# Shaping a nanobody against a response regulator receiver domain

The target is a response regulator receiver domain-containing protein from Thalassobaculum: MRRIFIIDDCEDDCEALARTLKAQGVDQIRCFHELPDLAALEMDEHGLVILDLILGNHTDGLKVLEQMSALGLTKTPIFLVSGVMSNLLQVAESYGRARGLTIVGSVEKPVCPSEIARILPLR

The starting binder is a nanobody: DVQLVESGGGSVQAGGSLRLSCAASGRTFSDMVMAWFRQAPGKEREFVVAIEVGNRKASYADSVKGRFTISVDNAKDTVYLQMNSLKPEDTAVYYCAALGRSSRTGSFQLYWGLGTQVTVSS

Folding the sequences together gives this model.
């Protein structure tokens, strides 16, 4: 069963994305509005992390990438999103891959249903 | 934190080549993720290329693939952007950027150079 972790400080964006995922048959969705304790989560290669690079007033989403790498969580697919600073998305993909992470894509918000459908068939 | 100095900009005819340099200082070069962006007059800054200095993996924008090549000189803490087959559309200020962590807040951010002008005449 595929587990999807949404890390996004905007509750409305998280709920909208969760609704879209449920419509596409995903039923194991967890939302976090701040940096979660990643070591306590059961992440594996069949899951997906949807990560907003802007958590609060800073680009704290890169801390999630740093921590996933430090914990060896390298096989869980990561999809990056941002409502601002699109140039950061492109550099963040390079950063994650340099740390051995599996970055499956990135998009500026809003995330449309076709982008969701593309990343779901990957695993 | 991170200091970035670009050089190598100038004017060339369409079909020509230029090589941009970006010297980095202020932190360990091999740990950096460095990038080039460009901004044409009246347009937003757009991504050109990024490189993971330590493993030399690069990702290019589609508009420059096959024409631009990024490379690393670890002895000089410098990245280069070789720009071949230049088009008038490549005219822009080219900015070097580096992904870094602020020593004051601990948050990641992009550090920017001041930019270097590239002008391609038809």
């Amino acid at each position: 069963m595929r587990r999807i972790f949404i890390i996004d400080d905007c509750e409305d964006d998280c709920e909208a994305l969760a609704r879209t995922l449920k419509a596409q048959g995903v039923d194991q969705i967890r939302c976090f509005h701040e940096l979660p304790d990643l070591a306590a989560l059961e992440m594996d290669e069949h899951g997906l992390v949807i990560l907003d690079l802007i958590l609060g007033n800073h680009t704290d989403g890169l801390k999630v990438l740093e921590q996933m790498s430090a914990l060896g969580l390298t096989k869980t697919p990561i999809f990056l999103v941002s409502g601002v600073m699109s140039n950061l998305l492109q550099v963040a993909e390079s950063y994650g891959r340099a740390r051995g992470l599996t970055i499956v894509g990135s998009v500026e918000k809003p995330v449309c249903p076709s982008e969701i459908a593309r990343i779901l068939p990957l695993r | 934190d991170v200091q970035l100095v670009e050089s190598g900009g100038g004017s060339v005819q369409a079909g020509g080549s230029l090589r941009l340099s970006c010297a980095a200082s202020g932190r360990t070069f091999s740990d950096m993720v460095m990038a080039w962006f460009r901004q044409a007059p009246g347009k937003e800054r757009e991504f050109v290329v990024a490189i993971e200095v330590g493993n030399r993996k690069a990702s290019y924008a589609d508009s420059v693939k096959g024409r631009f090549t990024i490379s690393v000189d670890n002895a000089k803490d410098t990245v280069y952007l070789q720009m071949n087959s230049l088009k008038p559309e490549d005219t822009a200020v080219y900015y070097c950027a580096a992904l870094g962590r602020s020593s004051r807040t601990g948050s990641f951010q992009l550090y920017w150079g001041l930019g270097t002008q590239v002008t391609v005449s038809s």

The site is mostly helical. Target Leu62, Leu88, Val91 and Tyr95 form a hydrophobic patch, bordered by Glu66, Asn87, Ser94, Ala98, Arg99 and a loop carrying His58 and Asp60. Numbering is sequential along each chain, with no antibody scheme.

All structures and binding effects here are predictions, not experimental findings. Each variant is compared with the reference, the best design so far, and its changes are kept only if it becomes the new reference.

## The hydrophobic patch

When Asp31→Glu, Ala50→Leu and Leu110→Arg are applied, predicted binding weakens. Binder Asp31 and Ala50 only graze the target, while Leu110 in CDR3 rests against target Asn87, Leu88 and Val91. A charge would suit that largely nonpolar spot poorly, but the variant has no reliable pose and the cause is not isolated.

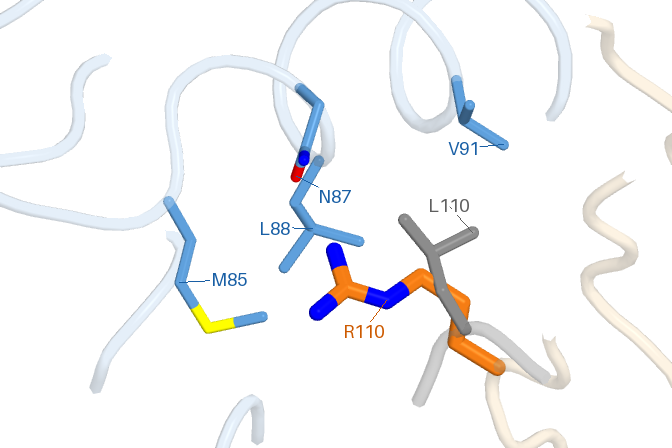
Leu110→Arg overlaid on the reference pose, with the old side chain gray, the new one orange and target Asn87, Leu88 and Val91 blue. Dashes in these pictures mark polar contacts in a single prediction; the text goes by what most predictions agree on, which may be fewer bonds.

Spread across all three CDRs, Val33→Ser, Asn55→Arg and Leu99→Ile weaken modelled binding. Binder Val33 and Leu99 both lean on target Tyr95, while Asn55 hardly reaches the surface. No dependable pose emerges; polar serine and differently branched isoleucine may both loosen the packing.

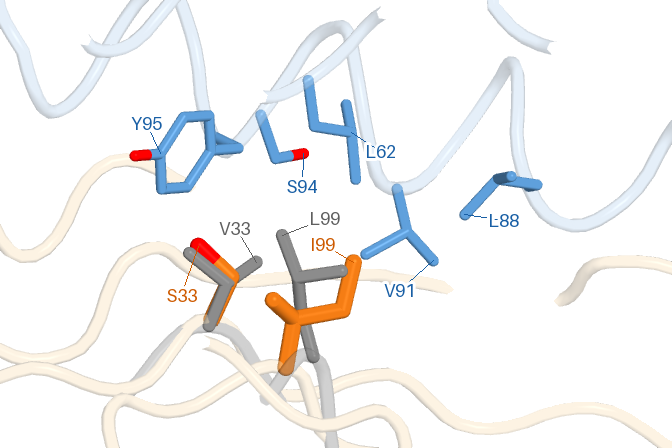
Leu99→Ile and Val33→Ser on the reference pose, beside target Leu62, Val91, Ser94 and Tyr95.

Val33→Lys alone, within CDR1, is predicted to disfavor binding. Valine fits against target Ser94 and Tyr95, whereas the lysine variant cannot be placed with confidence. The position probably needs something compact and nonpolar.

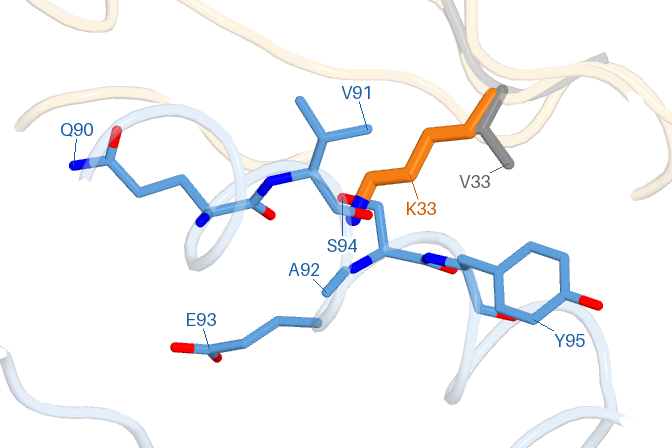
Val33→Lys on the reference pose, facing target Val91, Ser94 and Tyr95.

If Asp31→Glu, Arg101→Trp and Phe108→Ala are introduced, the target is expected to find the binder a looser partner. Binder Arg101 forms a salt bridge with target Glu66, and Phe108 covers target Leu62, Glu66 and Tyr95. The new pose is uncertain, but shrinking an aromatic ring to a methyl group plausibly leaves a gap.

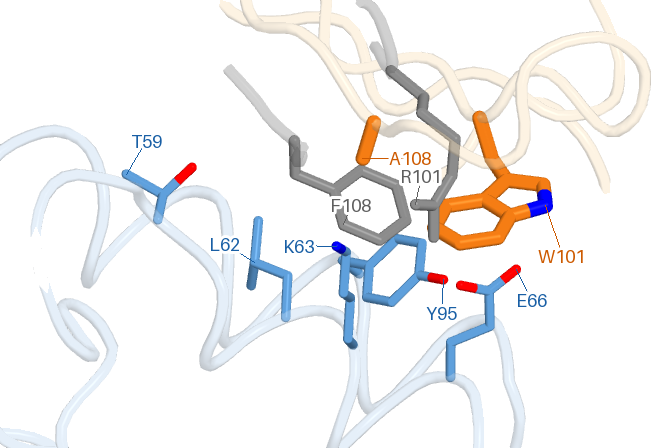
Phe108→Ala and Arg101→Trp on the reference pose, near target Leu62, Glu66 and Tyr95.

## CDR3, from the target loop to the helices

With Ser107→Arg applied, modelled binding strengthens, and this variant becomes the reference. Serine scarcely reaches target Asp60. The longer, positive arginine forms a salt bridge with it, and also lies against and hydrogen-bonds to target His58. Elsewhere, binder Lys57 settles onto target Ala98.

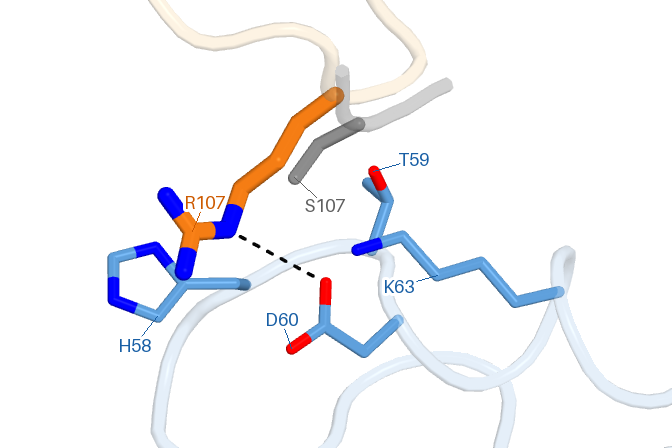
Ser107→Arg beside target His58, Thr59, Asp60 and Lys63.

A small trim in CDR3, Leu99→Val, sharply weakens predicted binding. Leucine spans target Leu62, Leu88 and Val91, and with valine no convincing pose remains. Valine is also hydrophobic, so reach and shape appear to matter here.

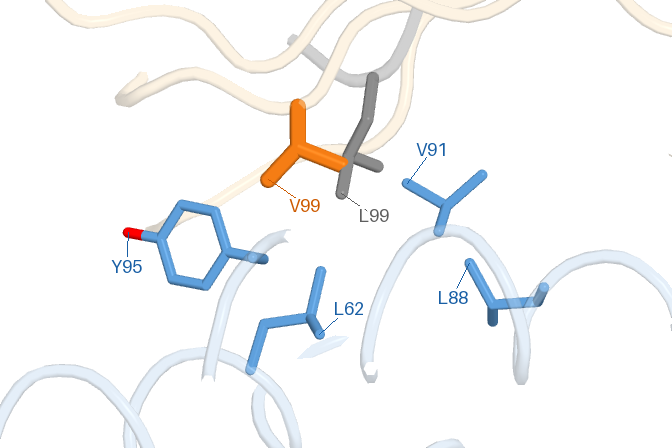
Leu99→Val among target Leu62, Leu88, Val91 and Tyr95.

Glu52→Leu, Arg101→Glu and Phe108→Trp within the binding loops favor computed binding, and all enter the reference. Binder position 52 trades a salt bridge with target Arg99 for packing against Tyr95, Ala98 and Arg99. Position 101 loses its bridge to target Glu66. Binder Trp108 lies on target Thr59 and Leu62, without phenylalanine's contacts to Glu66 and Tyr95 or the backbone hydrogen bond to Thr59. New packing may outweigh the lost polar pairs, though no single change can take the credit.

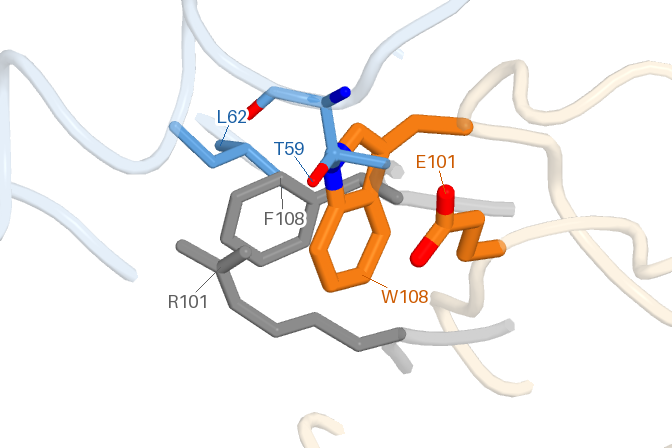
Phe108→Trp and Arg101→Glu with target Thr59 and Leu62, the old binder overlaid on the new pose.

If Leu110→Tyr is built in, the binder is predicted to be a much looser partner. Leucine nestles against target Asn87, Leu88 and Val91, while the tyrosine variant has no trustworthy pose. A rigid, bulkier ring probably fits this space badly.

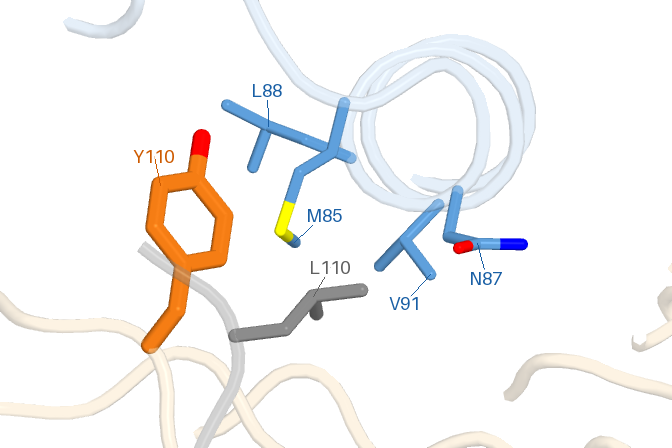
Leu110→Tyr on the reference pose, near target Met85, Asn87, Leu88 and Val91.

## CDR2 and CDR3 around the patch

When Asn55→His is applied, computed binding weakens greatly. In the current reference, this CDR2 asparagine hydrogen-bonds to the backbone of target Ala98. Histidine makes no lasting contact, and binder Val33 also loses touch with target Val91. The ring seemingly cannot reproduce the amide's geometry.

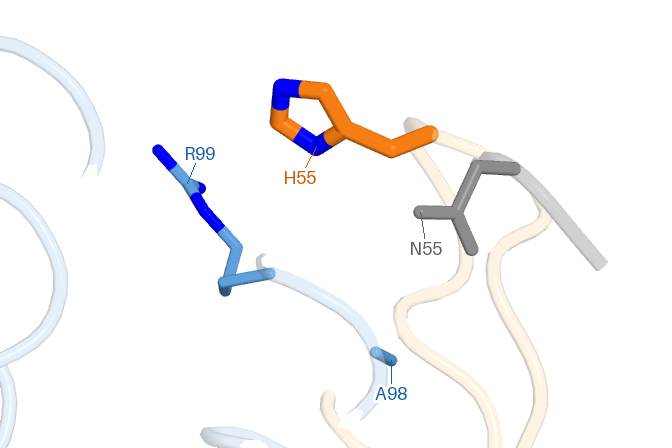
Asn55→His beside target Ala98 and Arg99.

In CDR2 and CDR3, Ser59→Lys, Leu99→Val and Arg107→Gln together severely weaken predicted binding. Binder Ser59 rests on target Ser94, and Arg107 now sits against target Ile54. The variant cannot be placed reliably. Shortening Leu99, already damaging alone, could be explanation enough.

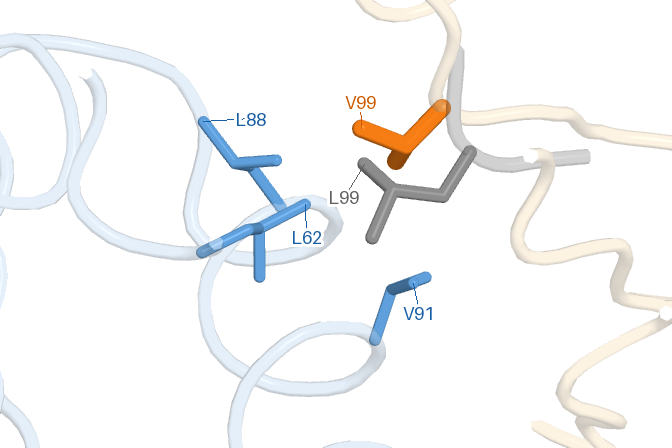
Leu99→Val with target Leu62, Leu88 and Val91.

Leu52→Ile, Asn55→Lys and Leu110→Phe within the binding region strongly disfavor modelled binding. The original residues respectively supply packing around target Tyr95, the hydrogen bond to Ala98 and packing around Leu88. Without a clear new pose, blame is uncertain, though replacing Asn55 and putting a ring at position 110 both echo earlier losses.

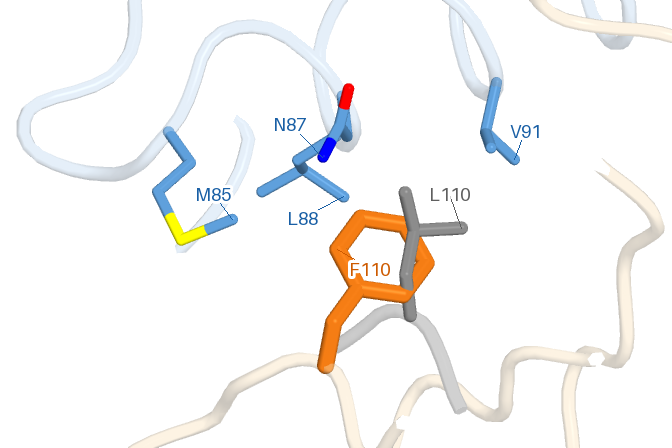
Leu110→Phe near target Met85, Asn87, Leu88 and Val91.

If Ser102→Asp is engineered into CDR3, the target is expected to find an essentially unchanged partner, so the reference stays. Neither residue holds a contact with the target, which may be why the added charge matters little.

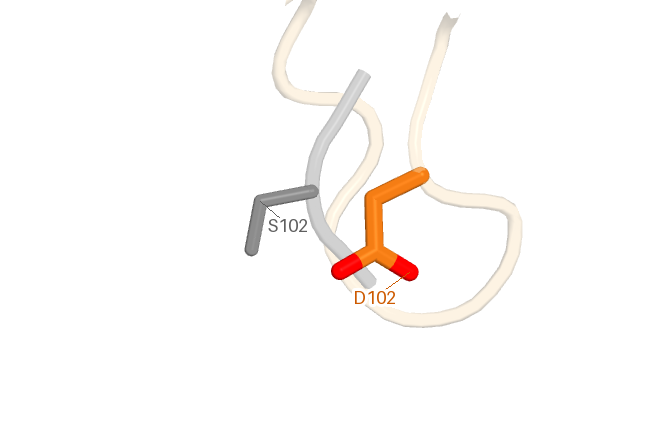
Ser102→Asp, with no target residue close enough to draw.

When Ala50→Gly, Lys57→Ile and Gly106→Arg are applied, predicted binding drops steeply. Binder Ala50 skims target Ser94, binder Lys57 lies on target Ala98, and Gly106 has no regular partner. The variant's pose is unresolved. Adding one glycine and removing another could alter the shapes these loops adopt.

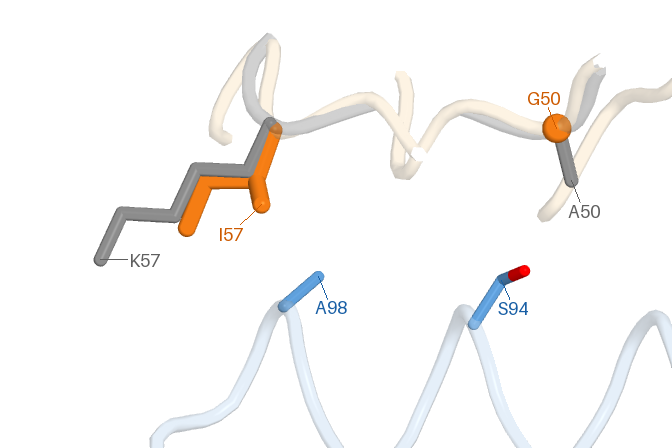
Lys57→Ile and Ala50→Gly on the reference pose, beside target Ser94 and Ala98.

At the same positions, Ala50→Thr, Lys57→Met and Gly106→Asn weaken computed binding. Threonine presses on target Ser94, methionine keeps the Ala98 contact, and asparagine brushes target Asn57 and His58. However, binder Val33 leaves target Val91 and binder Asn55 loses its hydrogen bond, so local gains seem to cost more useful contacts nearby.

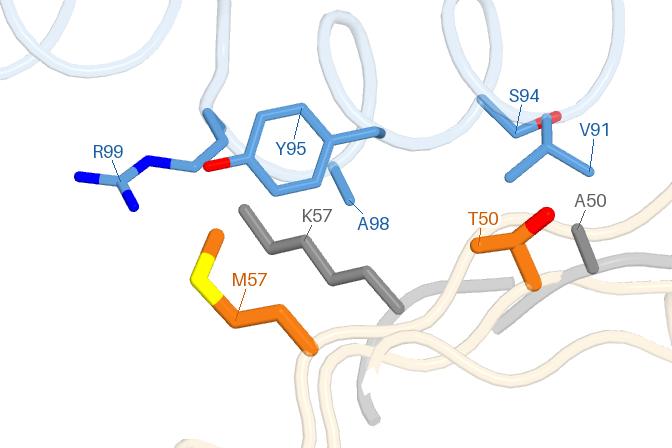
Ala50→Thr and Lys57→Met along target Val91, Ser94, Tyr95 and Ala98.

## Loop positions behind the contact surface

Thr28→Leu within CDR1 favors predicted binding and joins the reference. Neither side chain consistently touches the target, so the contacts do not explain the gain.

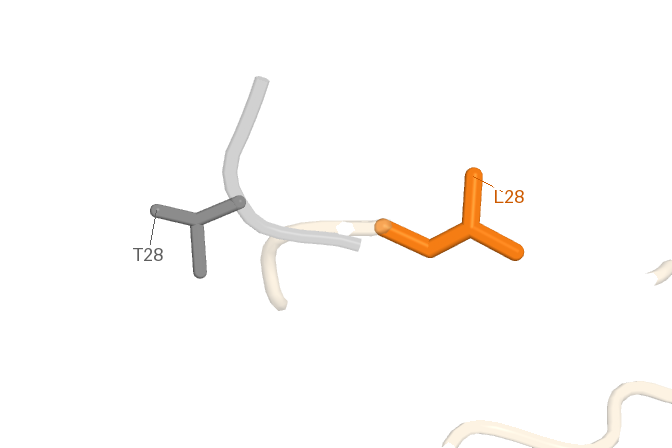
Thr28→Leu, with the old binder overlaid on the new pose and no target residue within drawing range.

If Phe29→Ser, Gly100→Val and Gln109→Tyr are added, the binder is modelled as a tighter partner, and all are kept. None of these positions contacts the target steadily, before or after, but binder Arg107 regains its hydrogen bond to target His58. Together, the changes may reposition CDR3.

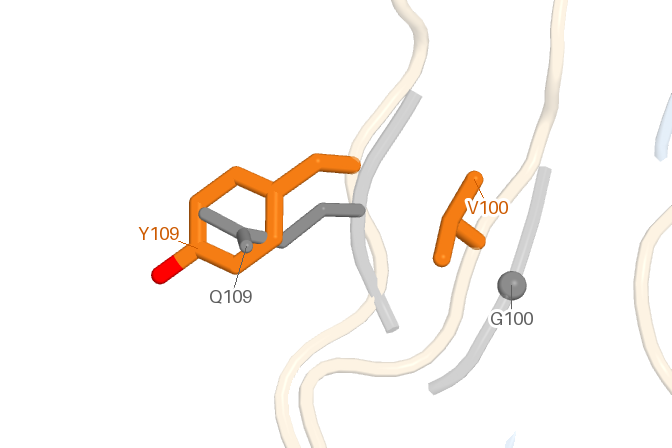
Gln109→Tyr and Gly100→Val, with no target residue near enough to show.

## The whole interface

That variant is the best overall, with a confidently modelled interface and far better predicted binding than the start: DVQLVESGGGSVQAGGSLRLSCAASGRLSSDMVMAWFRQAPGKEREFVVAILVGNRKASYADSVKGRFTISVDNAKDTVYLQMNSLKPEDTAVYYCAALVESSRTGRWYLYWGLGTQVTVSS

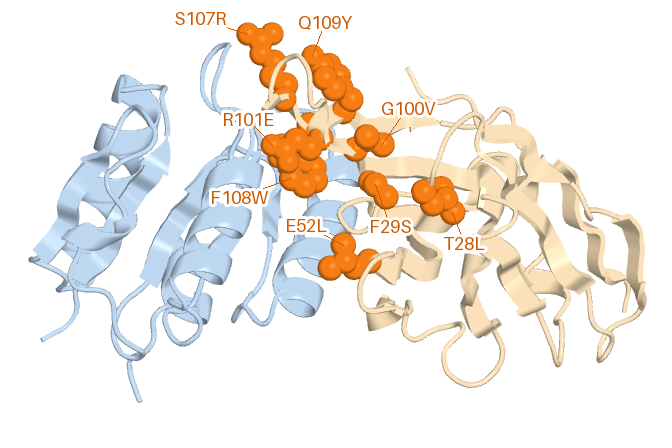
The final complex, with the target pale blue, the binder pale orange and side chains that differ from the start as orange spheres.

The predictions favor closely fitted aliphatic side chains on and beside the target's hydrophobic patch: valine at binder position 33 and leucine at 99 and 110. Framework Phe37, Phe47 and Trp112, never varied, add aromatic packing around target Asn87, Gln90 and Val91.

At the edges, they favor binder Asn55, whose amide meets the backbone of target Ala98, and a long, positive Arg107 reaching the target's His58 loop. Binder Leu52 and Trp108 give nonpolar cover to target Tyr95, although their support comes only from a combined variant. Their companion Glu101 ends up near the like charge of target Glu66, so it should not be assumed helpful.

The predictions argue against lysine at position 33, a shorter side chain at 99, histidine at 55, and rings or possibly charge at 110. Loop positions that never touch the target can still improve modelled binding, while a new contact may not pay if it displaces established ones.